Interviewer: The target is the YubB ferredoxin-like domain-containing protein from Pontiella desulfatans.

Target sequence: MPNHCNNEVTLHCRTEEIALRIKAHLAGKESLFDFTSLLPTPEELLESTDDPEVNARRIAQYGHDGWYDWRVANWGTKWNSYDCTLDDSNIRNGRLNYCFLTAWCPPEGICRKLKEYITAHALDIDVSWFYYEPMNGIRGHLEQEVGHGESRNQNA

Starting nanobody, numbered sequentially along the chain: QVQLQESGGGLVQAGGSLRLSCAASGSTLRISDMGWYRQAPGKEREFVAGISDLGYTDYADSVKGRFTISRDNDTVYLQMNSLKPEDTAVYYCAALQPLGYSPEDRKIYWGQGTQVTVSS

This is the structural model for those sequences.
């Protein structure tokens, strides 16, 4: 334990230039698909303390007094993507395919932040996000947004 | 620092039920995942069931549908129904404490084990 949830994220970008831009944005210090690039953990929360006044202030400001609970609440999972691989062999046609692991479950908060980033920067990208946890046979997709480009809701 | 106290093991006839519990104490640091492993004589320790602090669960195929893991804060339970002689083993409670931001930065604590014996 923990269980490793497999995530397969395909980005269908309108152009190679858009694919190069999002690829560069997602690549971070820890991964090719770095959750910190989309939603960084507040730096103050990365260092634990036992000072109750500091912890009360952090809870008031961030809702949590440490990185663990903050990431669970905001990322939907405790660790950044791990064992991440990227297939960009078809980047000229705007396609990027990421595969990575997360603890127990897909990082629903990160999926939401990716879609918000795409919207905020007017990028023409369709996101397909499948997850699968093989020991429990749990599989599914994270909901696709409608209304940006010609994306279709293929999963009802 | 983290101490795990198991209870609930014993001798039971095949088809019977047992409920194991395990309480974690001795640290103010976060306990994230908890679970149960088992080891029969001459065999490797094997995963039985795990539960995250959000309530996500996982089970070994050999116990699915018969065992149910549950959790209340830092106490984990294993309800074992329809027990079979092959379930006979020492059952170990496990708790994971994340020490840093990556999967490698963690500490796993183990209980002393509790014997479960299922007679035919």
């Amino acid at each position: 334990m923990p269980n490793h949830c497999n995530n397969e994220v395909t980005l269908h970008c309108r152009t190679e230039e858009i694919a190069l831009r999002i690829k560069a944005h997602l690549a971070g210090k820890e991964s090719l698909f770095d959750f910190t690039s989309l939603l960084p953990t507040p730096e103050e929360l990365l260092e634990s303390t036992d000072d109750p006044e500091v912890n009360a202030r952090r809870i008031a400001q961030y809702g949590h007094d440490g990185w663990y609970d903050w990431r669970v609440a905001n990322w939907g999972t405790k660790w950044n993507s791990y064992d991440c691989t990227l297939d960009d062999s078809n980047i000229r046609n705007g396609r990027l395919n990421y595969c990575f692991l997360t603890a127990w479950c897909p990082p629903e908060g990160i999926c939401r932040k990716l879609k918000e980033y795409i919207t905020a920067h007017a990028l023409d990208i369709d996101v397909s996000w499948f997850y699968y946890e093989p020991m429990n046979g749990i599989r599914g997709h994270l909901e696709q947004e409608v209304g940006h480009g010609e994306s279709r809701n293929q999963n009802a | 620092q983290v101490q795990l106290q198991e209870s609930g093991g014993g001798l039971v006839q095949a088809g019977g039920s047992l409920r194991l519990s395990c309480a974690a104490s001795g640290s103010t640091l976060r306990i994230s995942d908890m679970g149960w492993y088992r080891q029969a004589p001459g065999k490797e320790r094997e995963f039985v069931a795990g539960i995250s602090d959000l309530g996500y669960t996982d089970y070994a195929d050999s116990v699915k549908g018969r065992f149910t893991i549950s959790r209340d804060n830092d106490t984990v339970y294993l309800q074992m129904n329809s027990l079979k002689p092959e379930d006979t083993a020492v059952y170990y409670c496990a708790a994971l404490q994340p020490l840093g931001y990556s999967p490698e930065d963690r500490k796993i604590y183990w209980g002393q084990g509790t014997q479960v014996t299922v007679s035919s």

Designer: All structures and outcomes here are computed predictions, and none has been confirmed by experiment.

Interviewer: What does D58N, in the binder's CDR2, do?

Designer: Predicted affinity stays about level. The aspartate lies against target N3, W104 and M135. Asparagine, similar in shape but uncharged, adds a hydrogen bond to N3 and keeps W104, but gives up M135. The gain and loss may offset each other, and the starting design remains the running best.

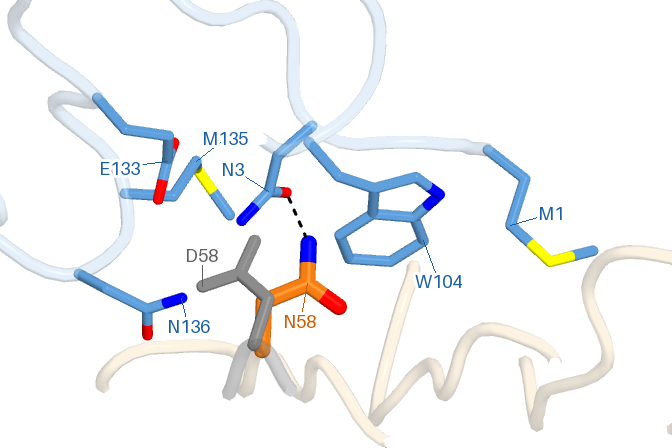
D58N beside target M1, N3, W104, E133, M135 and N136, with the old side chain in gray, the new one in orange and target residues in blue. These views use one predicted model apiece and draw its polar contacts as dashes; the text goes by what most predictions agree on, which may be fewer bonds.

Interviewer: And D53F, in the same loop?

Designer: It lowers predicted affinity. Binder D53 rests against target Y68 and hydrogen-bonds to it. The phenylalanine mutant has no reliably predicted binding position, so its contacts are unknown, though a bulky ring unable to make that bond is plausibly a poor replacement.

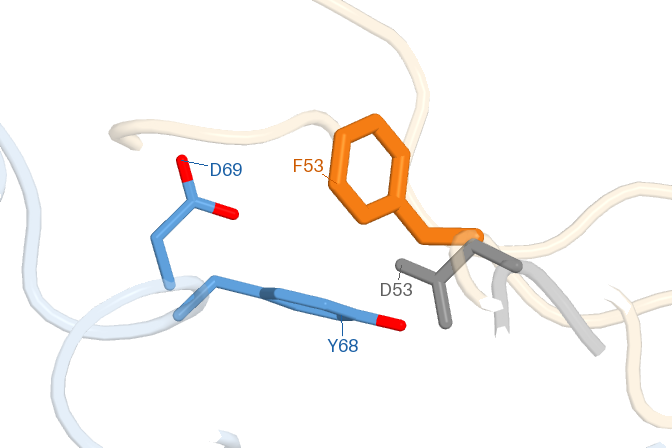
D53F with target Y68 and D69.

Interviewer: What about P103R, in CDR3?

Designer: Predicted affinity rises sharply, and this mutant becomes the running best. Arginine lies against target W79 and Y82, just as proline does. Elsewhere in the loop, binder P98 gains contact with W79, while binder Y101 stops packing against target R71. Arginine's long chain and flat, charged tip often suit aromatic rings, and removing proline may let the loop settle differently, but the contacts don't distinguish these explanations.

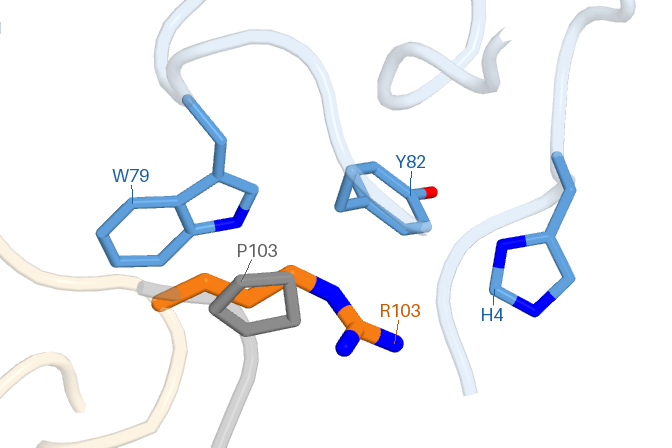
P103R with target H4, W79 and Y82.

Interviewer: With R103 carried forward, how does G100P in CDR3 fare?

Designer: There is a large fall in predicted affinity. Glycine only grazes target W67 and W79, whereas proline sits against L46 and W67 and makes a backbone hydrogen bond to R71. Other contacts shift too: binder Y56 picks up target I138 and binder L96 picks up W79, but binder Y101 loses W67, and binder K64 trades a hydrogen bond to the target's M135 backbone for packing. The loop may need glycine's flexibility more than it needs the added contacts.

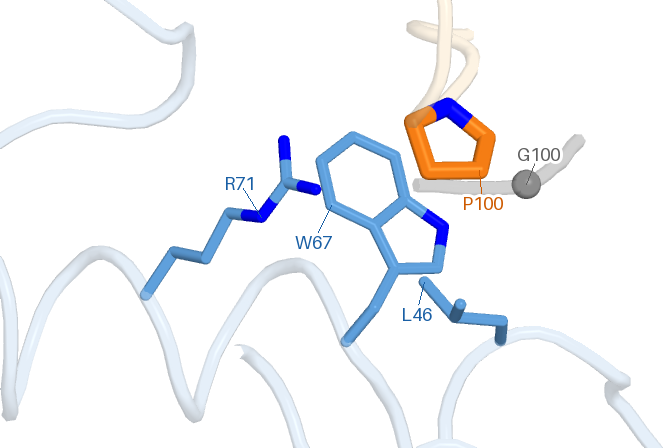
G100P with target L46, W67 and R71, the old binder laid onto the new pose.

Interviewer: What happens with S32P, in CDR1?

Designer: Predicted affinity falls. Serine touches target Y68 and hydrogen-bonds to target K78. Proline keeps the Y68 contact but has no hydroxyl to offer the lysine, and binder P98 also comes away from Y68. The missing hydrogen bond is a likely part of the cost.

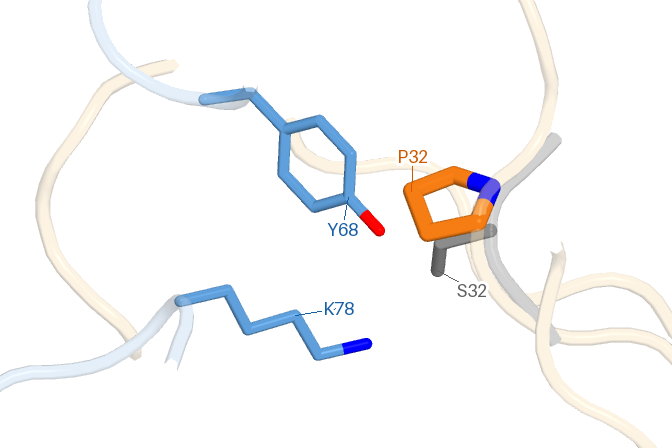
S32P with target Y68 and K78.

Interviewer: Back in CDR2, what does D53V give?

Designer: A steep drop in predicted affinity. Valine still meets target Y68 but cannot hydrogen-bond through its side chain. The effect reaches CDR1, where binder R30 and S32 lose Y68 and S32 loses its bond to target K78. New contacts from binder I31 to Y68 and binder R106 to target W79 apparently don't compensate. This suggests that D53 helps arrange its neighbors around the tyrosine.

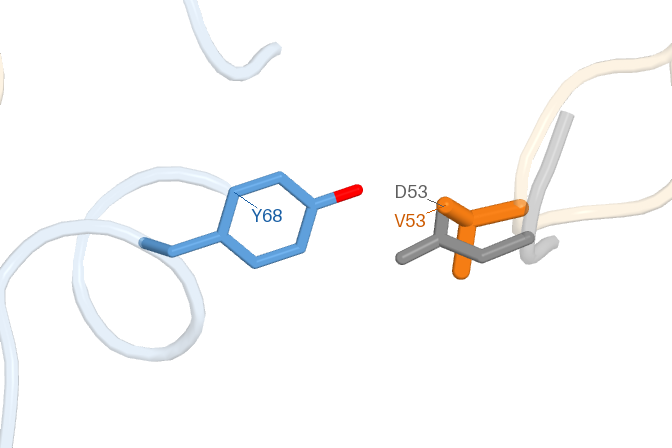
D53V with target Y68.

Interviewer: How about R30S, in CDR1?

Designer: That substitution reduces predicted affinity. Arginine lies along target Y68 and forms a salt bridge with target D69, while serine makes no consistent contact. The position seems to need reach, positive charge or both, and serine removes them together.

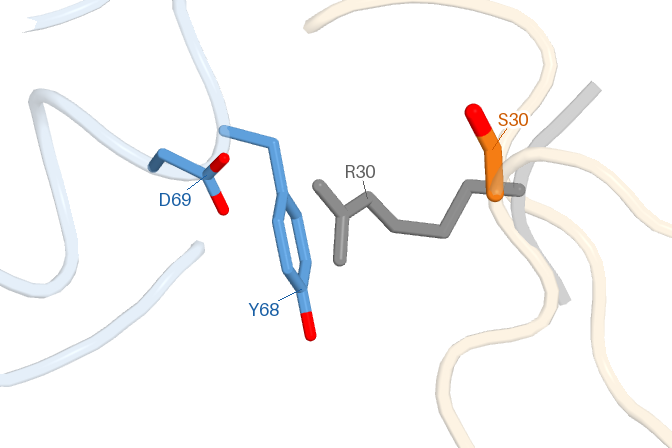
R30S with target Y68 and D69.

Interviewer: What is the effect of D53Q?

Designer: Predicted affinity goes down. Glutamine preserves the hydrogen bond to target Y68, and binder S32 gains one to the same residue, but position 53 no longer packs against it. The longer side chain may fit less snugly, or the lost charge may matter.

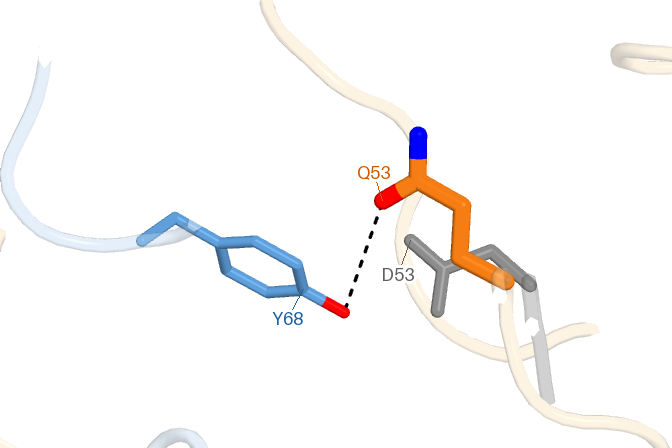
D53Q with target Y68.

Interviewer: And D33M, in CDR1?

Designer: Predicted affinity falls a long way. Binder D33 forms a salt bridge with target K78, hydrogen-bonds to target W104 and nestles against both W104 and M1. With methionine, the binder cannot be placed with any confidence. A reasonable inference is that a nonpolar chain leaves the lysine and tryptophan without their polar partner.

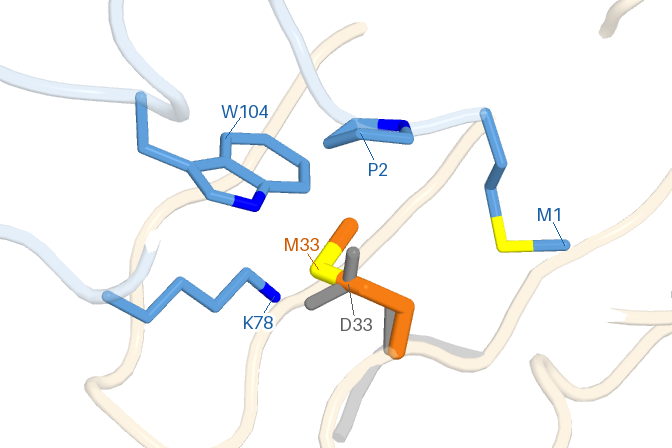
D33M laid onto the earlier design's pose, with target M1, P2, K78 and W104.

Interviewer: What does D53N do?

Designer: It brings predicted affinity down. Asparagine retains both the hydrogen bond and the packing with target Y68, so the contacts don't explain the result. Phenylalanine, valine, glutamine and asparagine all remove the negative charge here, which suggests that the carboxylate itself matters.

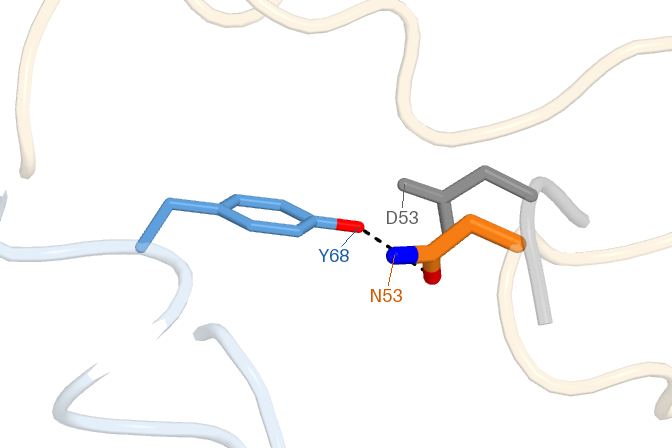
D53N with target Y68.

Interviewer: How does S52R, in CDR2, turn out?

Designer: The loss of predicted affinity is large. The small serine sits against target W104, and the arginine mutant yields no trustworthy model of the complex. There is probably too little room beside the tryptophan for a long, charged side chain.

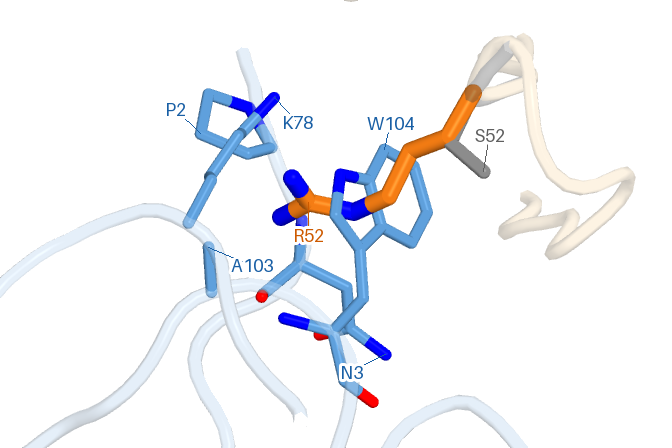
S52R laid onto the earlier design's pose, with target P2, N3, K78, A103 and W104.

Interviewer: What about P98G, in CDR3?

Designer: Predicted affinity drops sharply. The proline ring lies among target W67, Y68 and W79, whereas glycine holds no lasting contact. Binder L96 and R106 now reach W79, and binder Y37 rests against target M1, without making up the difference. Proline likely supplies both a nonpolar surface for the aromatic rings and stiffness for the loop.

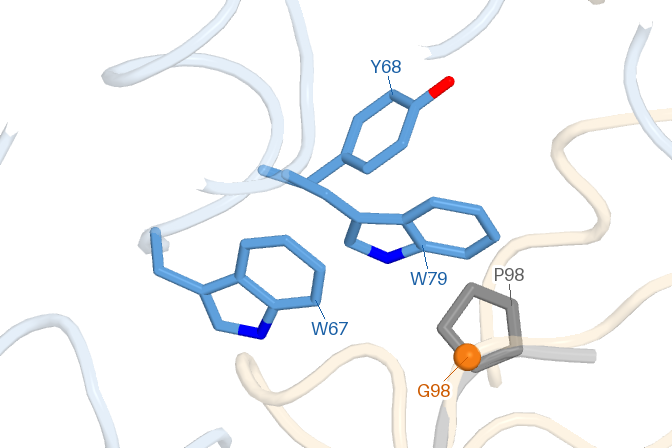
P98G with target W67, Y68 and W79.

Interviewer: And D33I?

Designer: Predicted affinity falls heavily. The binder adopts a different pose, with isoleucine against target M1, W79 and Y82. The aspartate's salt bridge to K78 and hydrogen bond to W104 are gone. Taken with methionine, this suggests that hydrophobic contact cannot replace the polar pairing at position 33.

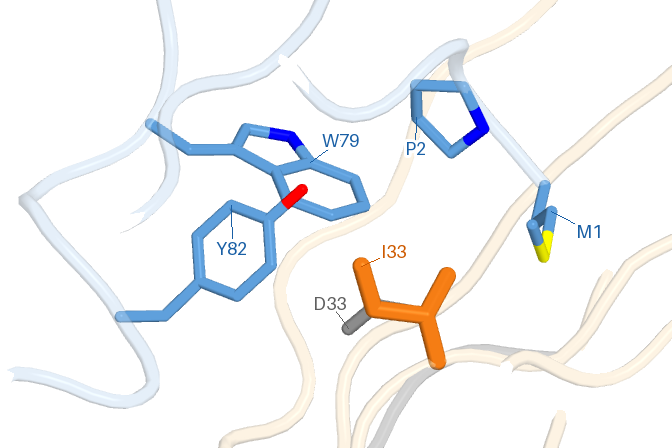
D33I with target M1, P2, W79 and Y82, the old binder laid onto the new pose.

Interviewer: What comes of D58A, in CDR2?

Designer: Predicted affinity rises, making this mutant the running best. In the P103R design, binder D58 touches target N3, W104 and M135, but also sits near the negatively charged target E133. Alanine gives up N3, keeps the two hydrophobic neighbors and removes the like-charge pairing. Relief of repulsion may be only part of the reason, since neutral asparagine makes little difference in the starting design. A small nonpolar group may simply suit W104 and M135 better.

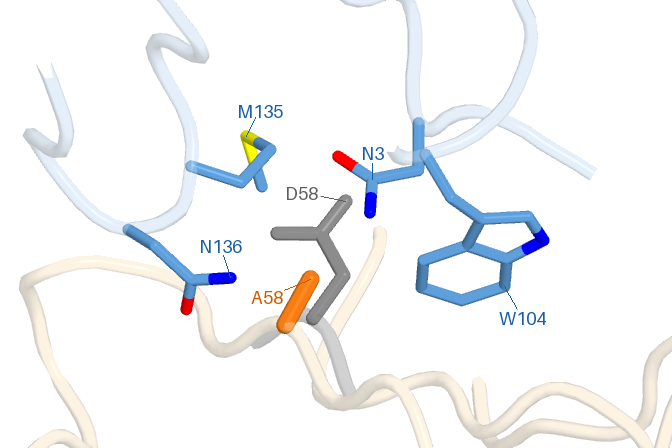
D58A with target N3, W104, M135 and N136.

Interviewer: With A58 and R103 both in place, what does S52I do?

Designer: Predicted affinity declines. Isoleucine touches target W104 as serine does, but binder A58 loses target M135 and binder P98 loses target W79, which binder L96 and R106 now meet. The extra bulk may nudge the binder out of position, consistent with the larger loss for arginine here.

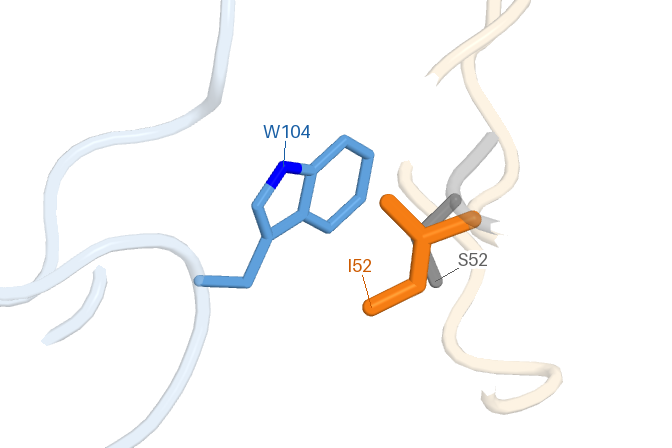
S52I with target W104.

Interviewer: How about G50A, also in CDR2?

Designer: Predicted affinity is essentially unchanged. Glycine only brushes target W104, and alanine makes similarly faint contact with W104 and M1. The methyl group seems to be tolerated without adding much, and the running best keeps glycine.

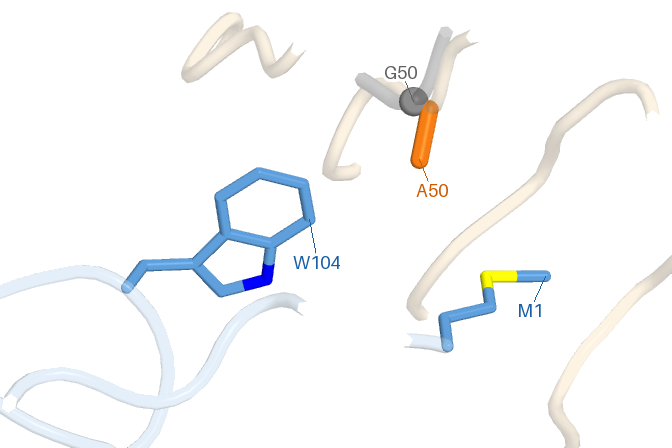
G50A with target M1 and W104.

Interviewer: And Y59F, in the same loop?

Designer: It leaves predicted affinity about where it is. Tyrosine has only marginal contact with target M135, while the phenylalanine mutant forms a hydrogen bond from its backbone to that of M135. The bond brings no evident benefit, and the tyrosine hydroxyl appears dispensable. The substitution is not carried forward.

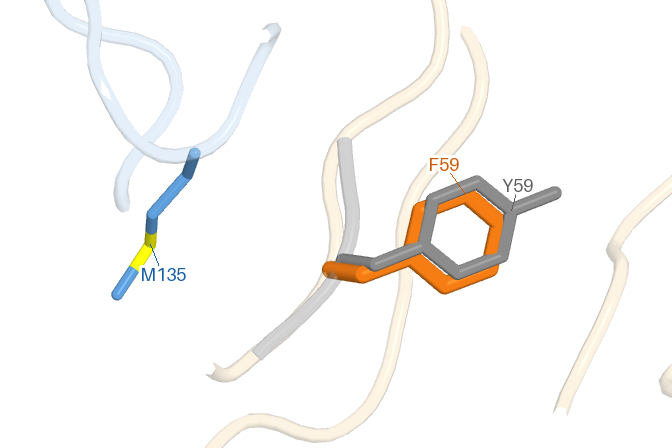
Y59F with target M135.

Interviewer: Which design is best overall?

Designer: The D58A/P103R mutant, whose predicted affinity is far above that of the starting nanobody and whose interface is modelled with confidence.

Final sequence: QVQLQESGGGLVQAGGSLRLSCAASGSTLRISDMGWYRQAPGKEREFVAGISDLGYTAYADSVKGRFTISRDNDTVYLQMNSLKPEDTAVYYCAALQPLGYSREDRKIYWGQGTQVTVSS

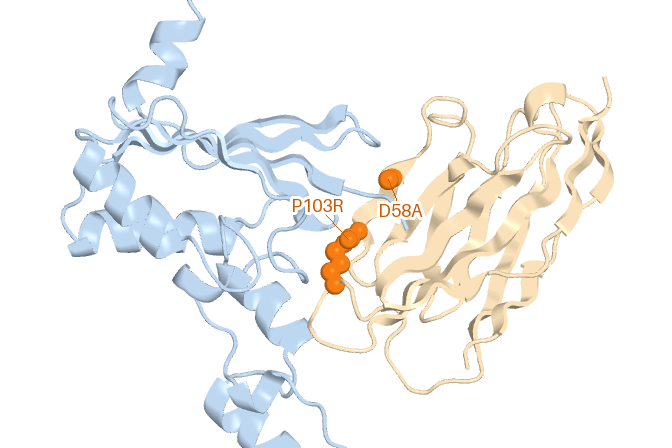
The whole final complex, with the target in pale blue, the binder in pale orange and the side chains changed by D58A/P103R as orange spheres.

Interviewer: So what does this target want from a binder?

Designer: The predictions favor specific polar partners around target Y68, D69 and K78. On the binder, that means arginine at 30 to pair with D69, serine at 32 and aspartate at 33 to engage K78, and aspartate at 53 against Y68, where even the closely related amides fall short.

Around target W104 and M135, they favor small binder side chains, with serine at 52 and alanine at 58. In the final model, binder Y37, F47, L54 and Y56 add further packing, though no substitution tests their importance.

In CDR3, they favor side chains that lie well against the target's aromatic rings: proline at 98 for W67, Y68 and W79, and arginine at 103 for W79 and Y82. Glycine is preferred to proline at 100, next to binder Y101, which covers target L46 and W67.

The changes to avoid are hydrophobic residues at binder position 33, neutral replacements at 53, bulk at 52, proline at 32 or 100, and trimming the side chains at 30 or 98. An added hydrogen bond or contact is not enough by itself to raise predicted affinity, especially when it disturbs the contacts already there.